User: How does a binder grip a site that mixes greasy side chains with charged ones, spread over helices, strands and loops? The target is an antibiotic biosynthesis monooxygenase from Pseudomonas, and the binder is a nanobody.

Target: MSRQVKGRFGLGKLLLIQATAQQTATLHEQLLAAATATLRLPGCMVCQLHASRRSARHWIMRFEWLDQQALQLSIDKVLEPLLQQLFDSGALSALQVFGGPDAFPPADVLDDVEPI

Starting binder: QVQLQESGGGLVQAGGSLRLSCAGSGRGVTIYYAAWFRQAPGKEREFVSSINYLYDIPVYRDSVKGRFTIARDNAANAVYLQMNSLKPEDTAVYYCAAAFTGDSGVYWGQGTQVTVSS

Folding the sequences together gives this model.
Amino acid sequence: MSRQVKGRFGLGKLLLIQATAQQTATLHEQLLAAATATLRLPGCMVCQLHASRRSARHWIMRFEWLDQQALQLSIDKVLEPLLQQLFDSGALSALQVFGGPDAFPPADVLDDVEPI
Amino acid sequence: QVQLQESGGGLVQAGGSLRLSCAGSGRGVTIYYAAWFRQAPGKEREFVSSINYLYDIPVYRDSVKGRFTIARDNAANAVYLQMNSLKPEDTAVYYCAAAFTGDSGVYWGQGTQVTVSS
Repeated sequence: MSRQVKGRFGLGKLLLIQATAQQTATLHEQLLAAATATLRLPGCMVCQLHASRRSARHWIMRFEWLDQQALQLSIDKVLEPLLQQLFDSGALSALQVFGGPDAFPPADVLDDVEPI
Repeated sequence: QVQLQESGGGLVQAGGSLRLSCAGSGRGVTIYYAAWFRQAPGKEREFVSSINYLYDIPVYRDSVKGRFTIARDNAANAVYLQMNSLKPEDTAVYYCAAAFTGDSGVYWGQGTQVTVSS
């Protein structure tokens, strides 16, 4: 007898990213490349890049993964190398990470962004 | 009341083809991500293929690239896995997993047996 099985909730993360003024265009391209690379990994259900309408230096990346293994794969293959490079180059002025069942950024941050 | 229904498994000779289907049903729900996994006896479940409806990006396990094709049918709220050039190593129970708009969970089907004989 077959049964429907509701599995675990997916794993969601939001990254709020702010660039230094002089590296805005380079960071934009790197974030697009990272989003594309992450979407090509097993278990990445959503990877969206949103740009702030009020500041050319702000982005949100929104992720959803099938499970913890998929999240870890994206970290290992794409996100950790990217963040290390951005840190080393001085490209970031701020990075915030939100996650978990109830985690969302403040409403005013969400109102400021649109998908690229 | 979201449900997944899998079909299309069976017995086939090596070199043959099968097409698996995974259809979603439920009020106000649409698949936005679907994946196929498989599990042979005594082995861990492994990823086979996925498709993300937002970007229409298919992903494949290396061992099935060029032989398997994942495709979606939005009108039927379904995803298909066309499996060509089947090998005995492809023998497994195949599971569909999907995420739906309007629902926060990931749903798994019951599995469909694929058996490839020499």

Model: In general, it has to cover nonpolar surface while leaving polar groups either paired or in water. All structures and outcomes here are computed predictions, untested by experiment. Numbering runs sequentially along each chain, not by an antibody scheme. Each candidate edits the template, the best binder so far.

User: In CDR2, binder Y55 rests on target L39 and hydrogen-bonds to the target's C47 backbone. After Y55→F, does the binder attach better?

Model: No, it is predicted to attach far less well, so the template stands. No reliable pose emerges. Phenylalanine keeps the ring but lacks the hydroxyl, which suggests that the hydrogen bond matters greatly.

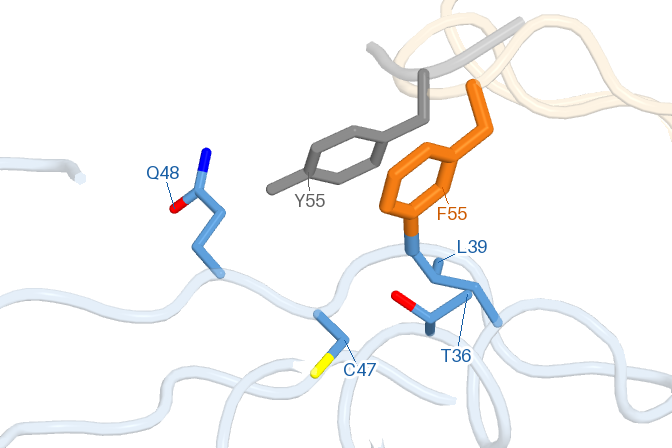
Y55→F near target T36, L39, C47 and Q48, with the old side chain gray, the new one orange and target residues blue. Throughout, dashed lines are the polar contacts of just the one model drawn; the text goes by what most predictions agree on, which may be fewer bonds.

User: Binder G105, in CDR3, grazes target F9. With G105→S, would the complex be more or less stable?

Model: About equally stable in the prediction, and the edit is not kept. Serine settles against target G7, a contact that apparently adds little.

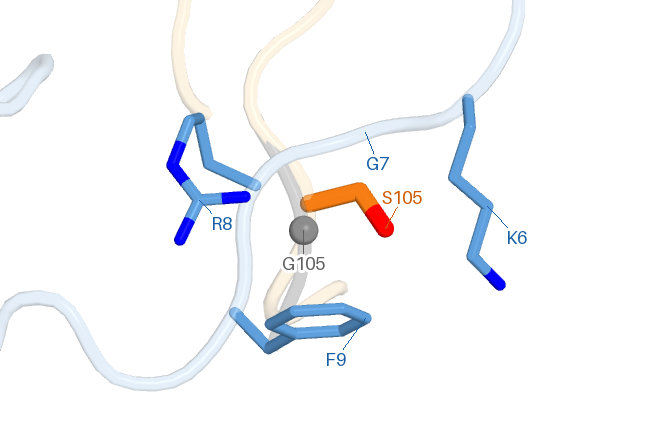
G105→S beside target K6, G7, R8 and F9.

User: Also in CDR3, binder S104 brushes target F9 and G10, while binder Y107 lies against target K6. Does S104→G/Y107→V compromise recognition?

Model: No, predicted recognition improves, and this becomes the template. G104 skims target G7, and V107 stays on target K6. In the binder framework, W108 gains contact with target V5, and Q110 hydrogen-bonds to the target's S2 backbone. Smaller residues may accommodate the target's N-terminal stretch better, but neither edit can be credited alone.

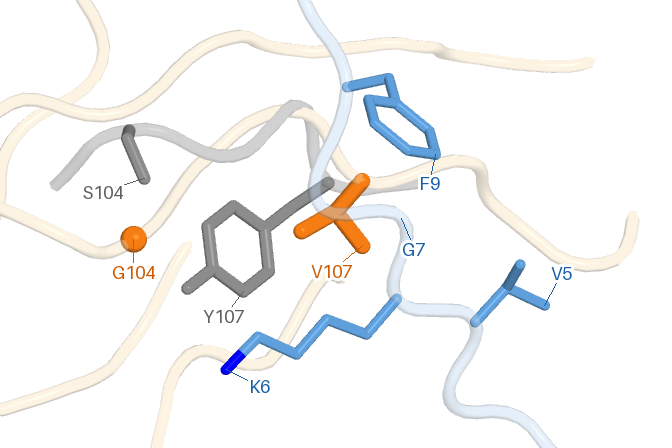
S104→G/Y107→V beside target V5, K6, G7 and F9.

User: Binder I57, in CDR2, leans on target L39. True or false: I57→H would cost some binding.

Model: True, predicted binding falls sharply, and I57 stays. Histidine still reaches target L39, so the contacts alone do not explain the drop. A polar ring is probably a poorer partner for leucine.

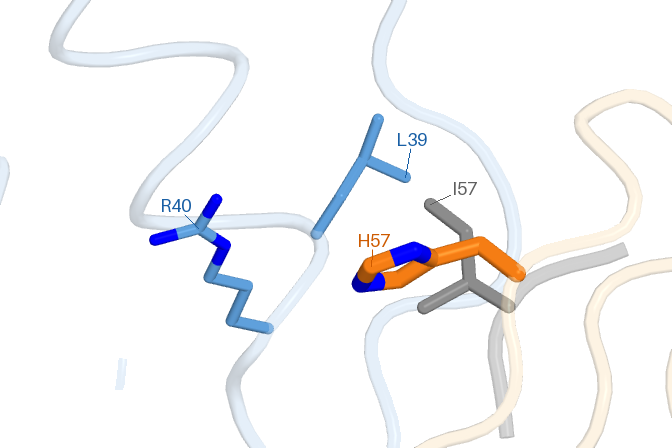
I57→H next to target L39 and R40.

User: In CDR3, binder T101 has no lasting target contact, and binder V107 touches target K6. Does the T101→I/V107→Y candidate lose affinity?

Model: Yes, much of its predicted affinity is lost, and neither edit is kept. The restored tyrosine only grazes target Q4, V5 and G7. Binder A99 leaves target M45, and binder W108 leaves target V5. The loop may sit less well, though either edit could be responsible.

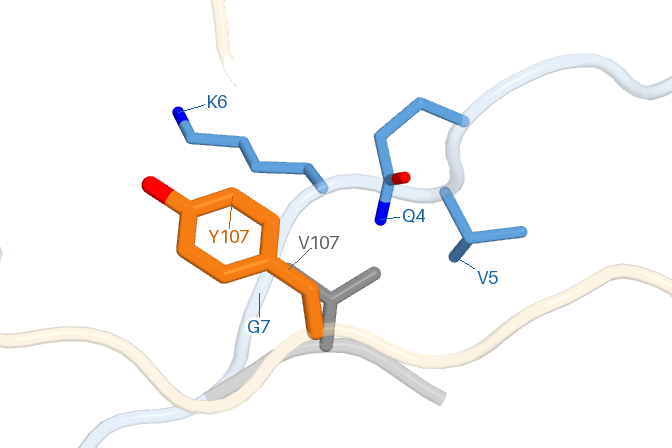
V107→Y among target Q4, V5, K6 and G7.

User: Binder Y53, in CDR2, makes no consistent contact with the target. Does the binder attach better after Y53→L?

Model: Yes, it is predicted to attach better, and L53 enters the template. Leucine has no consistent contact either. Binder Y55 gains contact with target V46, while binder W108 and Q110 lose their links to target V5 and S2. The benefit may be indirect, through the way CDR2 presents Y55.

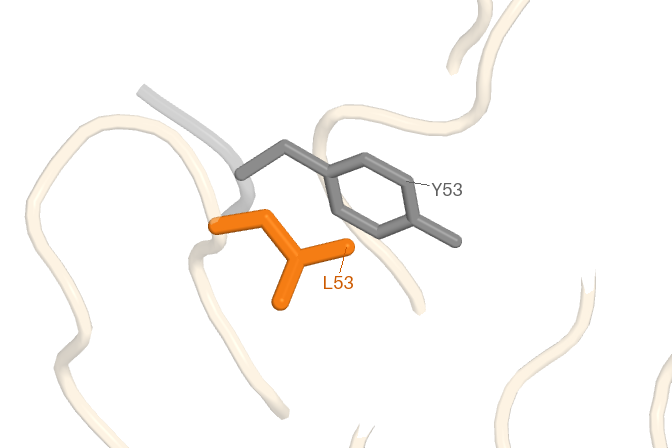
Y53→L, with no target residue near enough to draw.

User: Binder P58, in the same loop, also lacks a regular target partner. Would P58→T make the complex more or less stable?

Model: More stable, as modelled, so T58 is carried forward. It only brushes target R40, and binder N52 loses a hydrogen bond to the target's C44 backbone. These contacts do not explain the gain; perhaps removing proline lets the backbone relax.

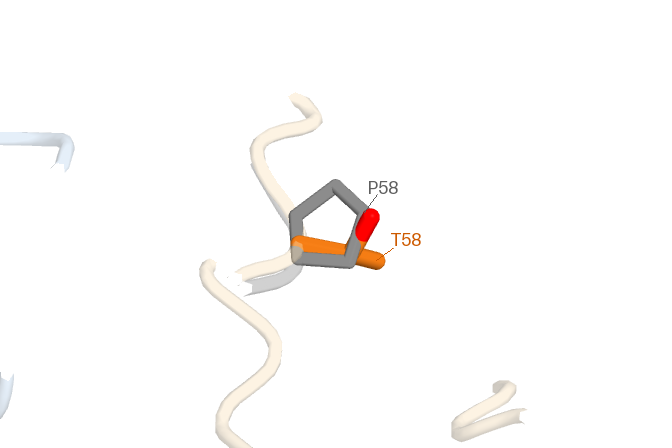
P58→T, with no target residue within drawing distance.

User: Binder V106, in CDR3, nestles against target F9, M45 and L66, and its backbone hydrogen-bonds to that of target R8. Does V106→H compromise recognition?

Model: Yes, predicted recognition suffers, and the template keeps valine. Histidine touches target F9 and M45 and bonds to the F9 backbone, but gives up L66 and R8. The pose shifts, with binder W108 meeting target F9 and binder A99 leaving target M45. A larger, polar ring seems to fit this greasy patch poorly.

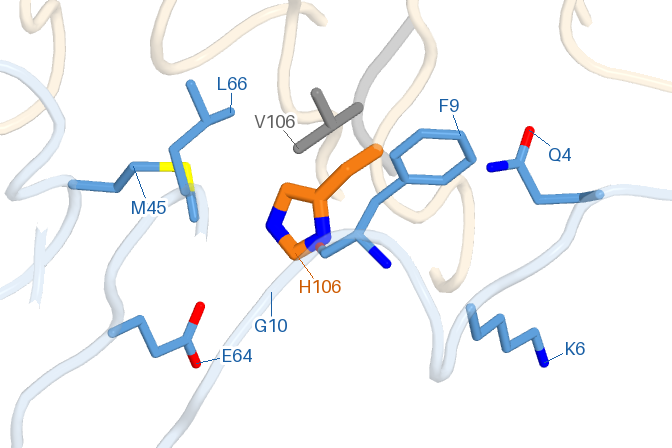
V106→H amid target residues including F9, M45, E64 and L66.

User: In CDR1, binder Y33 lies against target G43 and M45 and hydrogen-bonds to the G43 backbone. True or false: Y33→N would cost some binding.

Model: True, the predicted loss is large, and Y33 stays. The candidate has no dependable placement on the target. Asparagine can form hydrogen bonds, but probably lacks the reach and the broad face of tyrosine.

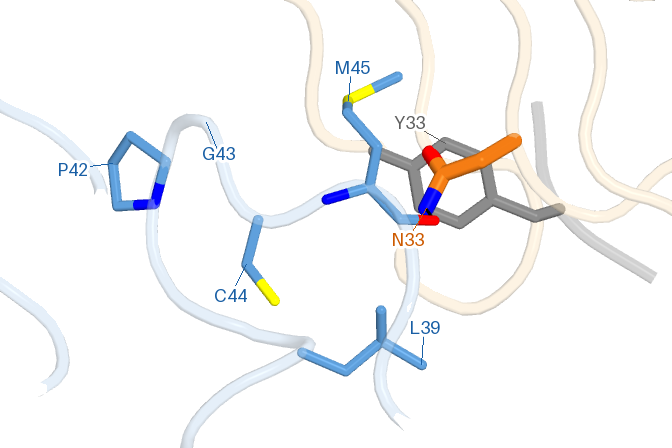
Y33→N near target L39, P42, G43, C44 and M45.

User: In CDR2, binder N52 hydrogen-bonds to the target's M45 backbone. Binder Y55 bonds to the target's C47 backbone and touches L39 and V46 there. Does N52→F/Y55→L lose affinity?

Model: Yes, computed affinity drops steeply, leaving the template unchanged. No trustworthy pose is available to show new contacts. Neither replacement side chain can hydrogen-bond, a likely cause, although this candidate cannot separate their effects.

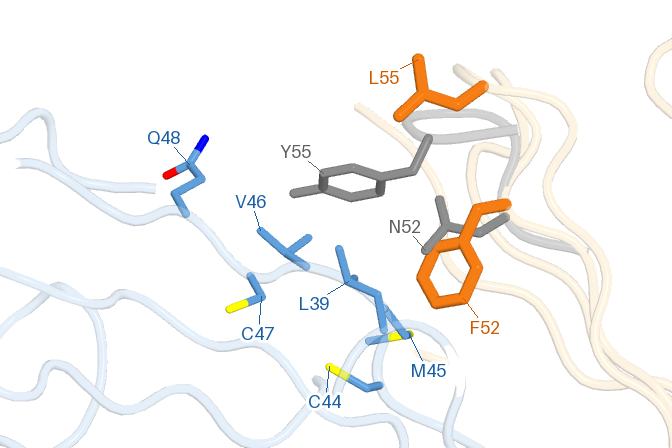
N52→F/Y55→L laid onto the earlier design's pose, near target L39 and C44 through Q48.

User: Binder N52 has that bond to the target's M45 backbone. With N52→L alone, does the binder attach better?

Model: No, it is expected to attach far less well, so N52 remains. Leucine touches target L39 but loses the bond. Binder V59 gains target P42, yet binder Y55 loses its hold on target L39, V46 and C47. Asparagine therefore seems both to anchor the loop and to help position Y55.

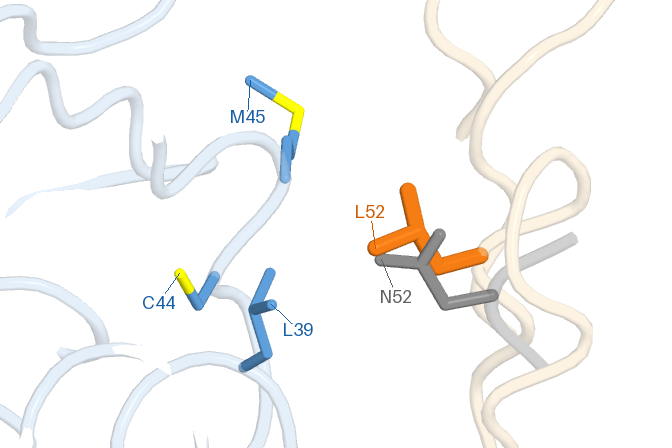
N52→L beside target L39, C44 and M45.

User: Binder I57 now touches target L39 and R40, and binder V59, also in CDR2, rests on that arginine. Would I57→W/V59→D make the complex more or less stable?

Model: Less stable by prediction, and the pair is dropped. Tryptophan keeps the same partners, and aspartate forms a salt bridge with target R40. An exposed charge pair may not repay the lost nonpolar contact, or tryptophan may be too bulky; the effects are not separated.

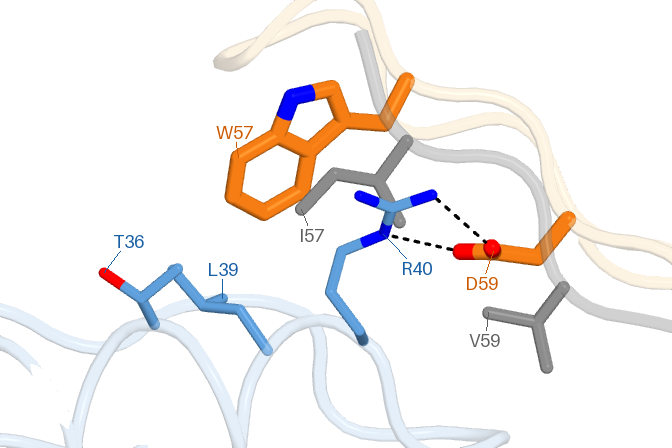
I57→W/V59→D by target T36, L39 and R40.

User: Binder L54, in CDR2, skims target M45 and V46. Binder V106 sits on target F9, M45 and L66, with its backbone bond to target R8. Does L54→Y/V106→E compromise recognition?

Model: Yes, modelled recognition is weaker, so the template holds. Tyrosine reaches target I116. Glutamate keeps only target M45 and lies close to target E64. Like-charge repulsion and lost nonpolar contact are plausible causes, but this pair alone cannot assign the blame.

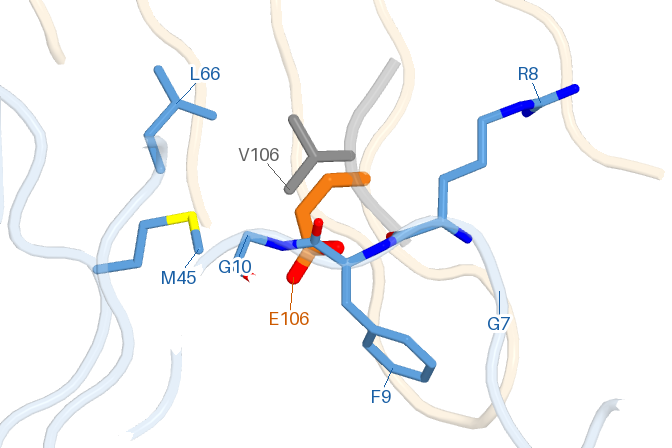
V106→E, from the paired edit, near target G7 through G10, M45 and L66.

User: Binder Y33 covers target G43 and M45, bonding to the G43 backbone. True or false: Y33→W would cost some binding.

Model: True, a great deal of predicted binding goes, and tyrosine is retained. Tryptophan covers target G43, M45 and L66 without the hydrogen bond. Binder A97 and V106 lose target L66, and binder A99 loses target M45, perhaps through crowding. Together with Y33→N, this suggests that both tyrosine's size and its hydroxyl matter.

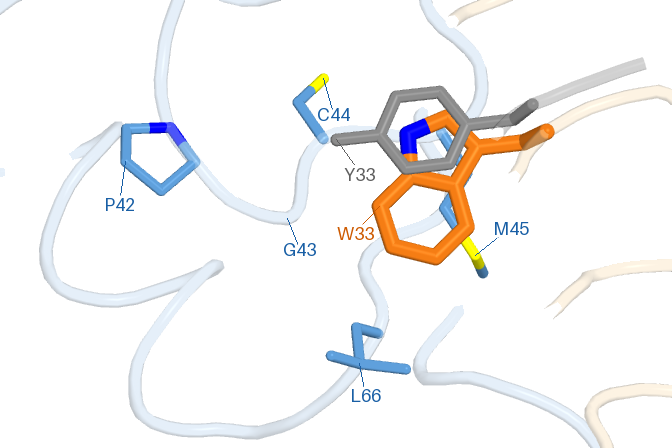
Y33→W against target P42 through M45 and L66.

User: Binder V59 contacts target R40, and binder A97, in CDR3, contacts target L66. Does V59→I/A97→G lose affinity?

Model: No, predicted affinity is about the same, and the template stays. Isoleucine touches target R40 and L41, while glycine scarcely reaches target L66. Binder Y33 picks up target L66 and binder R45 hydrogen-bonds to target Q69, but binder I57 loses target R40. Gains and losses may cancel.

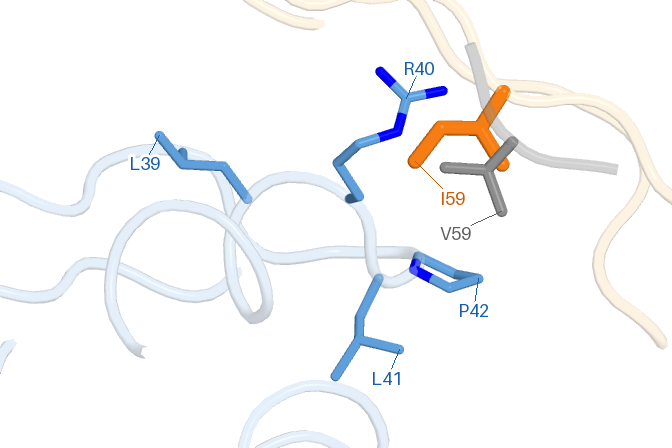
V59→I beside target L39, R40, L41 and P42.

User: Binder V106 touches target F9, M45 and L66 and pairs with the target's R8 backbone. After V106→E by itself, does the binder attach better?

Model: No, it is predicted to attach less well, and valine stays. Glutamate retains target M45 and L66 but loses F9 and the R8 bond. This edit is thus unfavorable even without L54→Y, probably because a charge suits the nonpolar patch poorly.

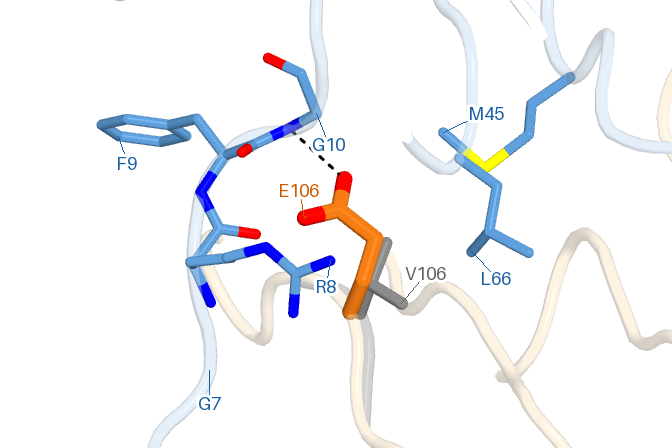
V106→E alone, near target G7 through G10, M45 and L66.

User: Which design comes out best overall?

Model: The template carrying Y53→L/P58→T/S104→G/Y107→V, which is predicted to bind far better than the start, with a confidently modelled interface.

Its sequence: QVQLQESGGGLVQAGGSLRLSCAGSGRGVTIYYAAWFRQAPGKEREFVSSINLLYDITVYRDSVKGRFTIARDNAANAVYLQMNSLKPEDTAVYYCAAAFTGDGGVVWGQGTQVTVSS

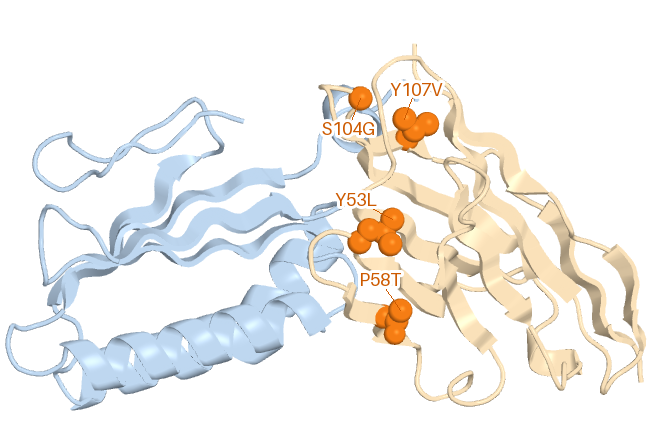
The final complex, with the target pale blue, the binder pale orange and side chains that differ from the start as orange spheres.

User: What does this target want from a binder?

Model: The predictions favor hydrogen bonds to the target's backbone, surrounded by nonpolar contact. Binder Y33, N52 and Y55 bond to target G43, M45 and C47 respectively, and every candidate replacing any of them fares far worse.

Around these, the predictions favor compact nonpolar side chains: binder V106 on target F9, M45 and L66, and binder I57 and V59 along target L39 and R40. Binder A99 adds cover on target M45, binder F47 on target P42, and binder F37, A97 and W108 on target L66.

The predicted gains come from outside this core, with leucine at binder position 53, threonine at 58, and glycine at 104 together with valine at 107. The predictions argue against trading the backbone bonds for greasy bulk, placing histidine at binder position 57 or histidine or glutamate at 106, and assuming that a new salt bridge makes a better design.